Q: The target is an ArsR family transcriptional regulator from Desulfobotulus.

Target sequence: MEKLLAITKALSDANRLRVLMALTERPHLCACHLTEMLGVTGATVSRHMGLLRQAGLVDARKCGKWTHYTLCTGNLKTDTILSWMQVHMPENEVIRADREFIRNRVPEKMACEEGVCASF

Starting minibinder: SSKLAKIVKEIAKDLEKNFGSPEELEKYIKQLKKQVEGLPPERRKFAKKLIEEAEESLKKAKDSGDEIYIAEVLDDAILVALLIKN

Modelled complex:
């Protein structure tokens, strides 16, 4: 109960849901992609990503000067929730627009290289 | 709050009200186990793994008396119910 409720509480914010669905479209995103997609400050993205990481939903890796984010996989509870979301959320207009934005700006393969975010 | 969070909270309230003992939870898990066979393959795969985890936690709850394992059984049951109903 406590673990599952913490996960769903982390997902109670619209911007955090948008981030997770964007990460299903591209397996690696940097903070700059998320800042542009959401239209918020880098500090706000950092706070959201901290909450998602604490819930075990995303991982963060520093790649040069940039922080890169990925979905955490291999945990049964979080994997179940992500699978449910992928069935039910892609029809949302905001989610669809976010995923198109990310698809057009982030290559499918992204090396951990400084400067990838600067190509926007 | 998100639609997911509302659904999960509703399922949790129903289960907590109706299943207060390891024996009642065990009976409920057996019922879920029958229902998951009708799920699409991807959902059925997740549901079966959750049921296996719930059964392990239920055994630990009975052996130890530690309520933390009951909480694990409830979390797994809630997720199986989510997959069945939605």
């Amino acid at each position: 109960m406590e673990k599952l409720l913490a996960i769903t509480k982390a997902l109670s914010d619209a911007n955090r849901l948008r981030v997770l669905m964007a990460l299903t479209e591209r397996p690696h995103l940097c903070a700059c992609h998320l800042t542009e997609m959401l239209g918020v400050t880098g500090a706000t993205v950092s706070r959201h990503m901290g909450l998602l990481r604490q819930a075990g939903l995303v991982d963060a890796r520093k790649c040069g000067k940039w922080t890169h984010y990925t979905l955490c996989t291999g945990n049964l509870k979080t994997d179940t929730i992500l699978s449910w979301m992928q069935v039910h959320m892609p029809e949302n207009e905001v989610i669809r627009a976010d995923r198109e934005f990310i698809r057009n700006r982030v290559p499918e393969k992204m090396a951990c290289e400084e400067g990838v975010c600067a190509s926007f | 709050s998100s639609k997911l969070a509302k659904i999960v909270k509703e399922i949790a309230k129903d289960l907590e009200k109706n299943f207060g003992s390891p024996e009642e939870l065990e009976k409920y898990i057996k019922q879920l186990k029958k229902q998951v066979e009708g799920l699409p393959p991807e959902r059925r795969k997740f549901a079966k793994k959750l049921i296996e985890e719930a059964e392990e936690s239920l055994k630990k709850a009975k052996d130890s008396g530690d309520e933390i394992y009951i909480a694990e059984v409830l979390d797994d049951a809630i997720l199986v119910a989510l997959l069945i109903k939605n």

A: Every structure and outcome here is a computed prediction, with nothing measured in a lab.

Q: With the starting binder as the template, what does Phe46Lys + Leu50Lys + Asn86Ile do?

A: It is predicted to destabilize the complex greatly. In the binder's helix 3, Phe46 and Leu50 cover target Leu76, Asp79, Thr80 and Ser83, while its terminal Asn86 meets target Trp84 and His88. The variant has no reliable placement. Burying two charges may be costly, but no mutation can be singled out.

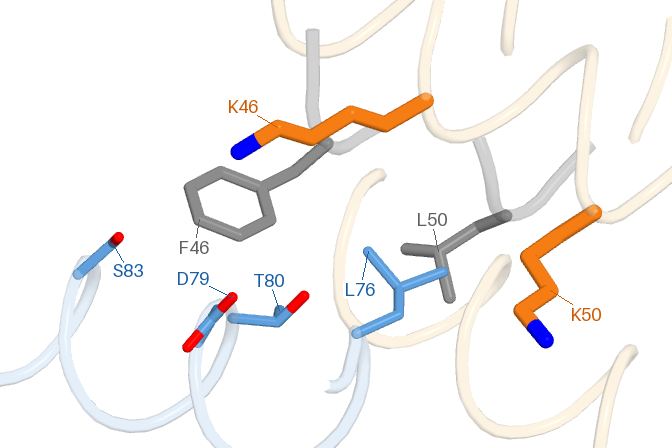
Phe46Lys + Leu50Lys beside target Leu76, Asp79, Thr80 and Ser83, with old side chains gray, new ones orange and target residues blue. Dashes in these pictures mark polar contacts in a single prediction; the text follows the consensus of the predictions, so the two can differ.

Q: How about Leu50Asn + Ala71Glu + Leu74Gln?

A: This variant is predicted to stabilize the complex and becomes the template. Asn50 keeps leucine's contact with target Leu76 and hydrogen-bonds to Thr80, plausibly a better match for that hydroxyl. In helix 4, Glu71 loses alanine's backbone hydrogen bond to target Met1, which Gln74 still touches. Two salt bridges to target Lys77 also go.

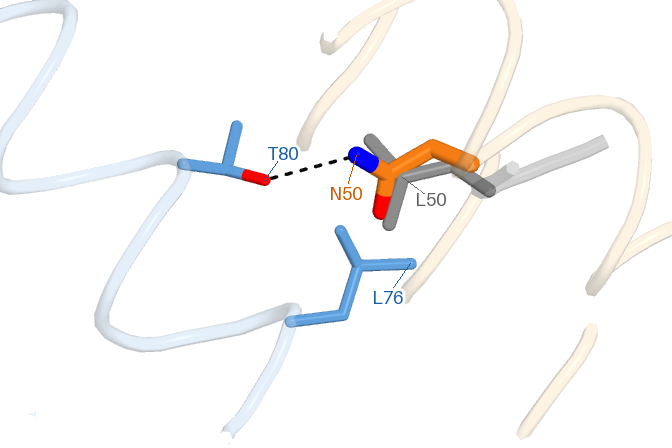
Leu50Asn with target Leu76 and Thr80.

Q: And Ala5Ser + Glu16Met + Arg43Phe + Asp75Gly?

A: Together they are predicted to stabilize the complex, so all four join the template. The binder shifts: in helix 1, position 5 moves from target Thr8 to Ser12, and position 16 from target Met1 to Leu4. Phe43 trades arginine's hydrogen bond to target His88 for packing across Ser83, Trp84 and Val87. Gly75 gives up aspartate's hydrogen bond to target Met1 and only grazes the surface. Added nonpolar packing may outweigh the lost bonds.

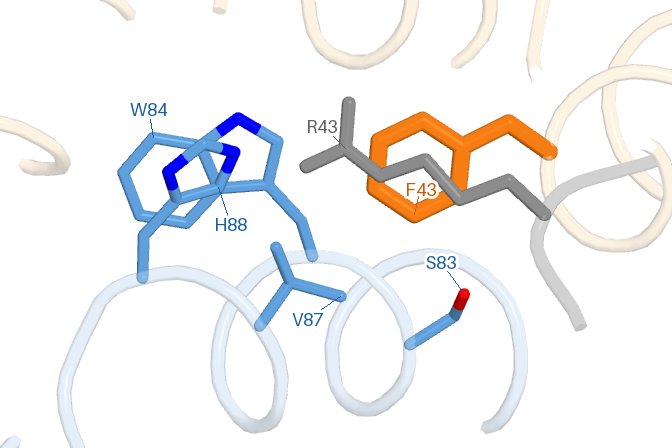
Arg43Phe with target Ser83, Trp84, Val87 and His88.

Q: What happens with Lys3Arg + Leu4Met + Ile78Phe?

A: Predicted stability is essentially unchanged, and the template stays. Binder position 3 has no lasting contact either way. Met4 adds target Met85 and His88 to Trp84 and Met89, and Phe78 adds target Thr8 to Leu4 and Ile7. Losses elsewhere, including a salt bridge to target Lys3, may cancel these gains.

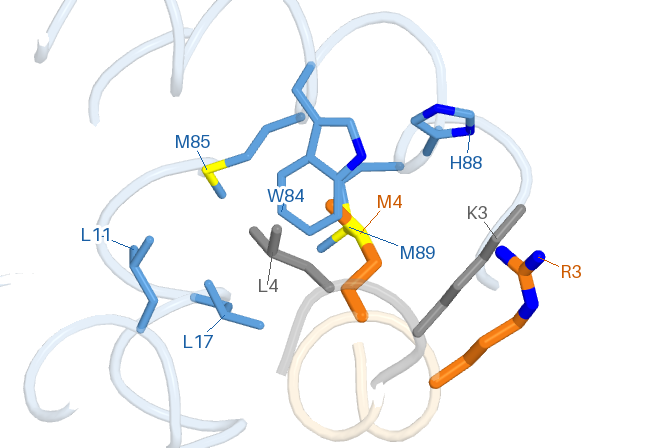
Lys3Arg + Leu4Met with target Trp84, Met85, His88 and Met89.

Q: What about Leu4Met + Ser5Val + Tyr28Ile?

A: Strong destabilization is predicted. Met4 still lies against target Trp84, Val5 reaches target Asp13 as well as Ser12, and position 28 in helix 2 stays off the interface. These contacts don't explain so large a drop.

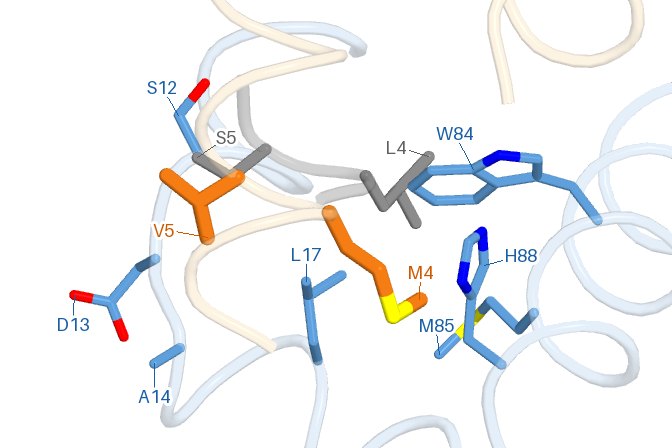
Leu4Met + Ser5Val with target Ser12, Asp13, Leu17 and Trp84.

Q: And Asn50Asp alone?

A: It is predicted to destabilize the complex severely. Binder Asn50 touches target Leu76 and hydrogen-bonds to Thr80; with aspartate, no dependable arrangement emerges. The shapes are similar, so the likely cost is a partly buried charge or the loss of the amide's hydrogen-bond donor.

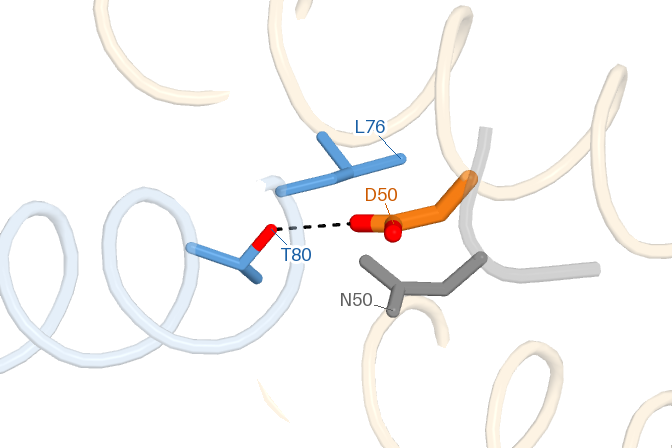
Asn50Asp with target Leu76 and Thr80.

Q: How does Asn86Tyr fare?

A: The prediction is a less stable complex. At the binder's tip, tyrosine keeps asparagine's contact with target His88 and adds Trp84. That gain doesn't account for the outcome; perhaps a small polar group suits this edge better.

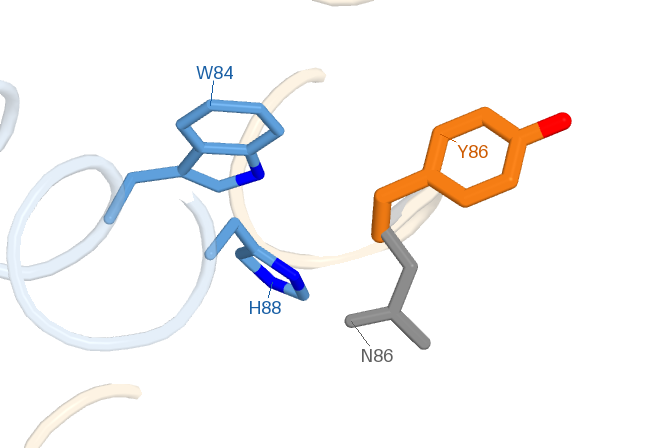
Asn86Tyr with target Trp84 and His88.

Q: What comes of Ser2Phe + Ala12Val + Glu72Ser + Leu79Phe?

A: They are predicted to destabilize the complex sharply, leaving the binder's position uncertain. In the template, Ala12 sits against target Thr8, and Leu79 among target Ile7, Lys77 and Ile81, while binder Ser2 and Glu72 make little or no contact. Larger side chains may overcrowd the two packed sites.

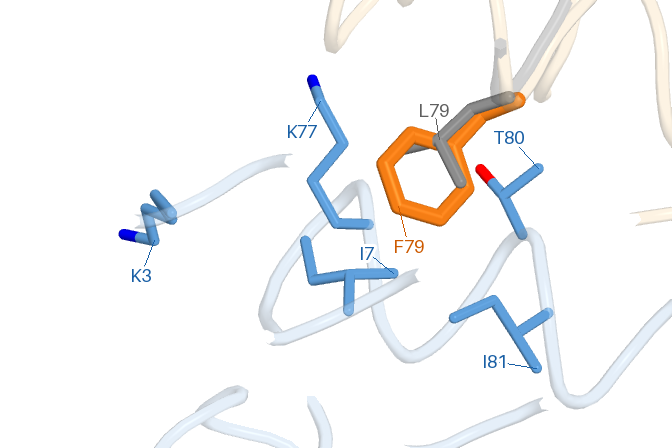
Leu79Phe with target Ile7, Lys77 and Ile81.

Q: And Leu4Phe + Ile7Asn + Glu71Asp + Leu82Tyr?

A: The complex is predicted to be far less stable, with no clear binding mode. Binder Leu4 and Leu82 both lean on target Trp84, where rigid rings may fit poorly. Binder Glu71 touches target Glu2, and binder Ile7 has no regular partner. Any of the mutations could contribute.

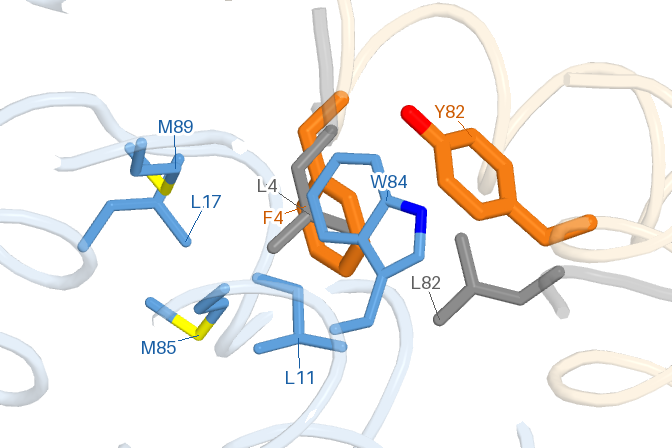
Leu4Phe + Leu82Tyr with target Trp84, Met85 and Met89.

Q: What does Ile7Glu + Gln74Ala + Ile78Glu do?

A: It is predicted to destabilize the complex heavily. The template's Gln74 and Ile78 cover target Leu4, with Ile78 also reaching target Ile7. The variant cannot be placed reliably, possibly because it trims that cover and points a charge at nonpolar residues.

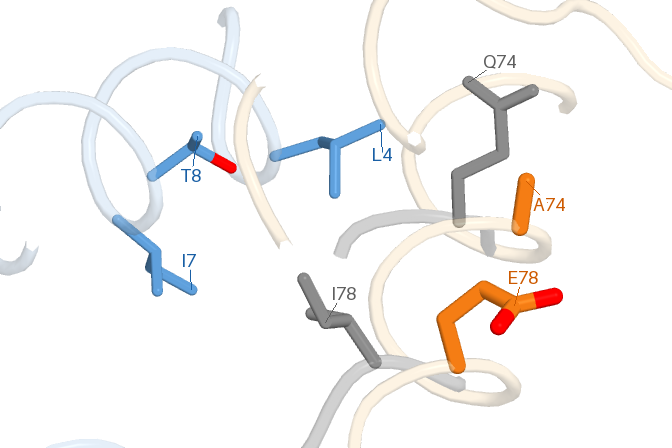
Gln74Ala + Ile78Glu overlaid on the template's pose, with target Leu4, Ile7 and Thr8.

Q: How about Leu4Val + Phe43Ser + Leu79Glu?

A: A large loss of stability is predicted, and no convincing docking remains. Valine and serine shrink two binder side chains that meet target Trp84, while glutamate replaces the leucine facing target Ile7 and Ile81. Both hydrophobic patches probably suffer.

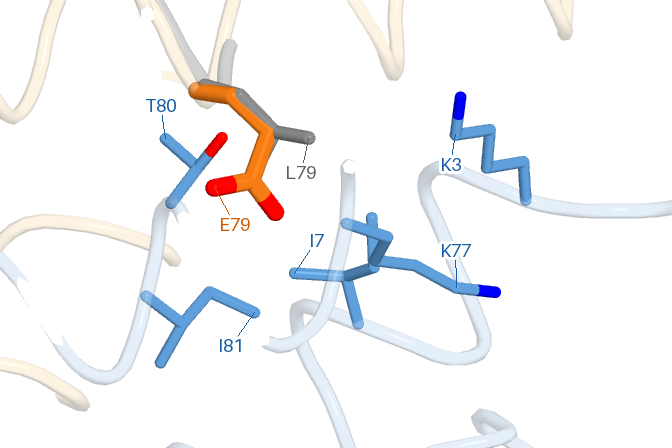
Leu79Glu overlaid on the template's pose, with target Ile7, Lys77 and Ile81.

Q: And Leu79Gln by itself?

A: This one mutation is predicted to destabilize the complex drastically. Leucine's packing against target Ile7, Lys77 and Ile81 gives way to an uncertain placement. Glutamine is neutral and similar in size, which suggests that this site needs a nonpolar side chain.

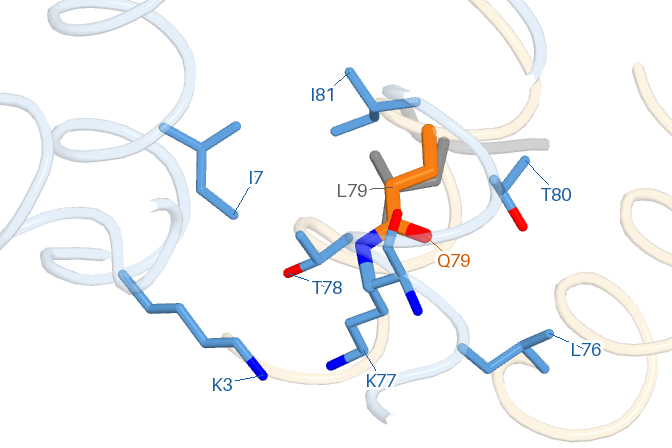
Leu79Gln with target Ile7, Lys77, Thr80 and Ile81.

Q: What about Val73Ala?

A: It is predicted to stabilize the complex and enters the template. Neither side chain at this helix 4 position steadily touches the target, and binder Ile68 loses its contact with target Met1. The contacts leave the gain unexplained.

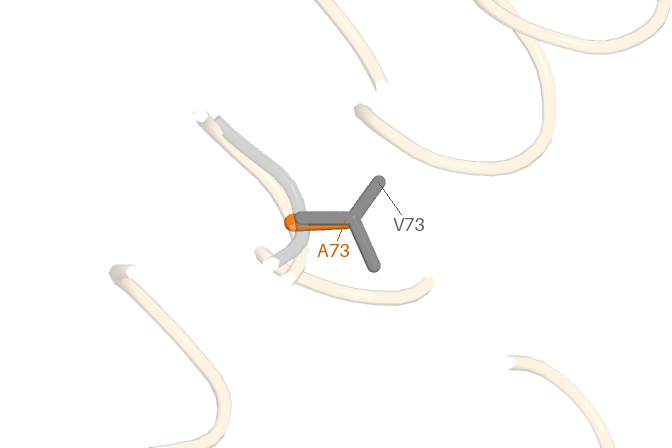
Val73Ala, with no target residue near enough to draw.

Q: What happens with Ser5Val + Phe43Ala + Phe46Leu + Gly75Glu?

A: The set is predicted to destabilize the complex. The binder shifts, Val5 adds target Thr8 and Leu11, and Glu75 bonds to the target's N-terminal backbone and Lys77. However, Ala43 loses target Ser83, Trp84 and Val87, and Leu46 retains only target Asp79. The new bonds seemingly cannot repay the lost aromatic packing.

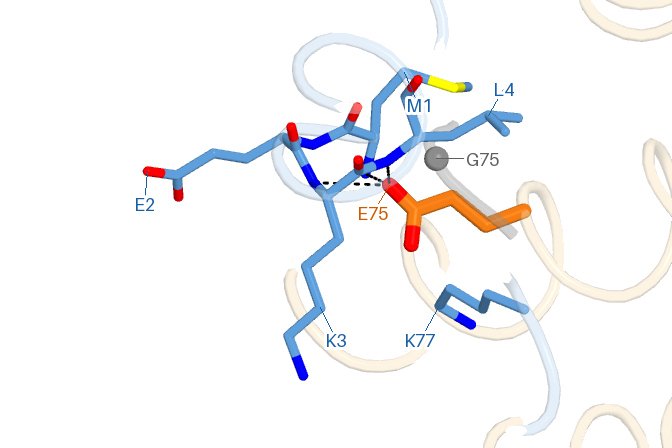
Gly75Glu with target Met1, Glu2, Lys3, Leu4 and Lys77.

Q: And Phe46Leu alone?

A: Here the predicted destabilization is large. Phenylalanine rests on target Asp79, Thr80 and Ser83, whereas leucine only brushes them, and the binder shifts. The broad ring apparently spans this helix surface better. The previous variant's other mutations seem to cushion the same loss.

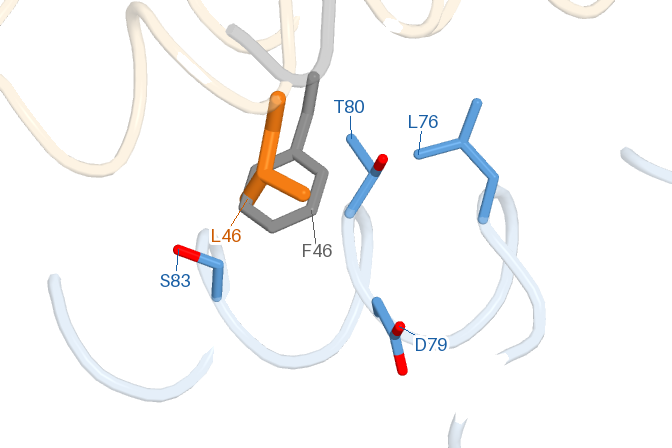
Phe46Leu with target Leu76, Asp79, Thr80 and Ser83.

Q: How does Leu4Met + Phe46Leu + Asp76Asn fare?

A: It is predicted to destabilize the complex greatly. Of target Leu17, Trp84 and Met85, Met4 keeps only Trp84. Asn76 loses aspartate's salt bridge to target Lys3, and Leu46 again makes scant contact. Phe46Leu could be enough to explain the result.

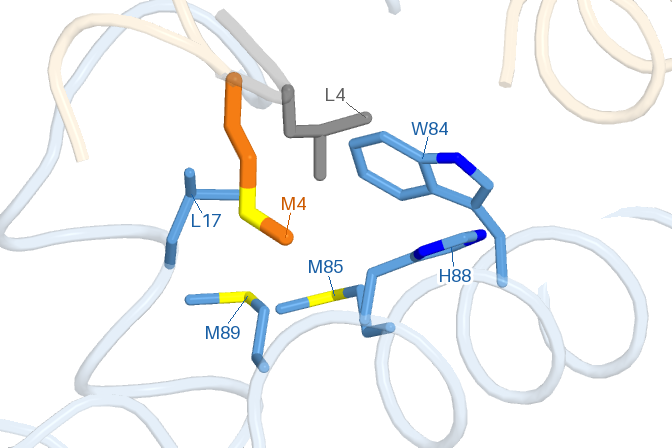
Leu4Met with target Leu17, Trp84 and Met85.

Q: What about Ile68Gln + Glu71Asp + Gly75Val?

A: The complex is predicted to lose stability. Binder position 68 stays clear of the target. Glu71 hydrogen-bonds to the backbone of target Lys3 through Leu5, whereas the shorter Asp71 engages Met1 through Leu4. Val75 presses on target Lys3, Leu4 and Lys77, and binder Leu79 loses target Ile7. Bulk in place of glycine may disturb how helix 4 sits.

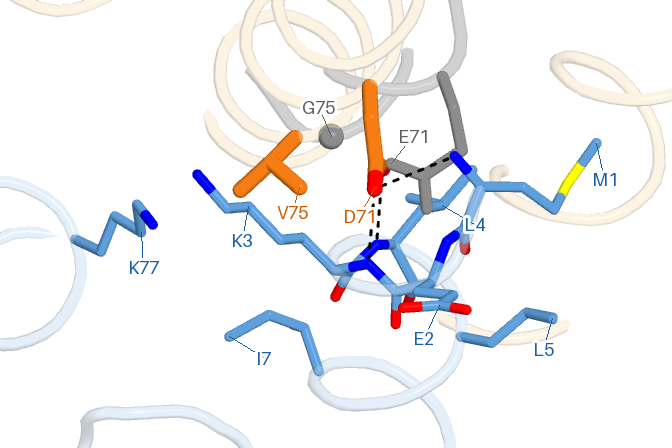
Glu71Asp + Gly75Val with target Met1 through Leu5, Ile7 and Lys77.

Q: Which design is best overall?

A: The template carrying Ala5Ser + Glu16Met + Arg43Phe + Leu50Asn + Ala71Glu + Val73Ala + Leu74Gln + Asp75Gly. Its complex is predicted to be far more stable than the starting one, with a confidently modelled interface.

Final sequence: SSKLSKIVKEIAKDLMKNFGSPEELEKYIKQLKKQVEGLPPEFRKFAKKNIEEAEESLKKAKDSGDEIYIEEAQGDAILVALLIKN

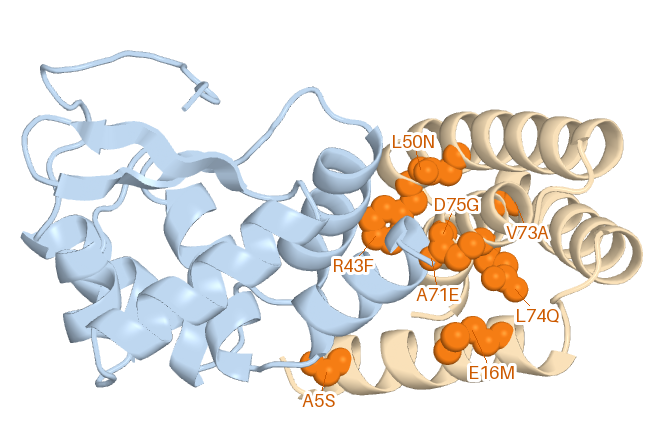
The whole final complex, with the target pale blue, the binder pale orange and side chains that differ from the start as orange spheres.

Q: What does this target want from a binder?

A: The predictions favor nonpolar cover for two patches. Binder Leu4, Phe43, Leu82 and Leu83 surround target Trp84, while binder Met16, Ile78 and Leu79 cover the area around target Leu4, Ile7 and Ile81. Single mutations give the clearest preferences: leucine over glutamine at 79, phenylalanine over leucine at 46, and asparagine over aspartate at 50, facing target Thr80.

Polar contacts complete the modelled interface. Binder Glu71 caps the start of the target's first helix, where free backbone NH groups suit a carboxylate, and binder Asp76 pairs with target Lys3. Support for these, and for glycine at 75, comes only from combined mutations.

The predictions disfavor charge at 46 or 50, polarity at 79 and tyrosine at 86, and more tentatively, shrinking Phe43 or enlarging Gly75. Extra contacts alone do not ensure a better predicted complex.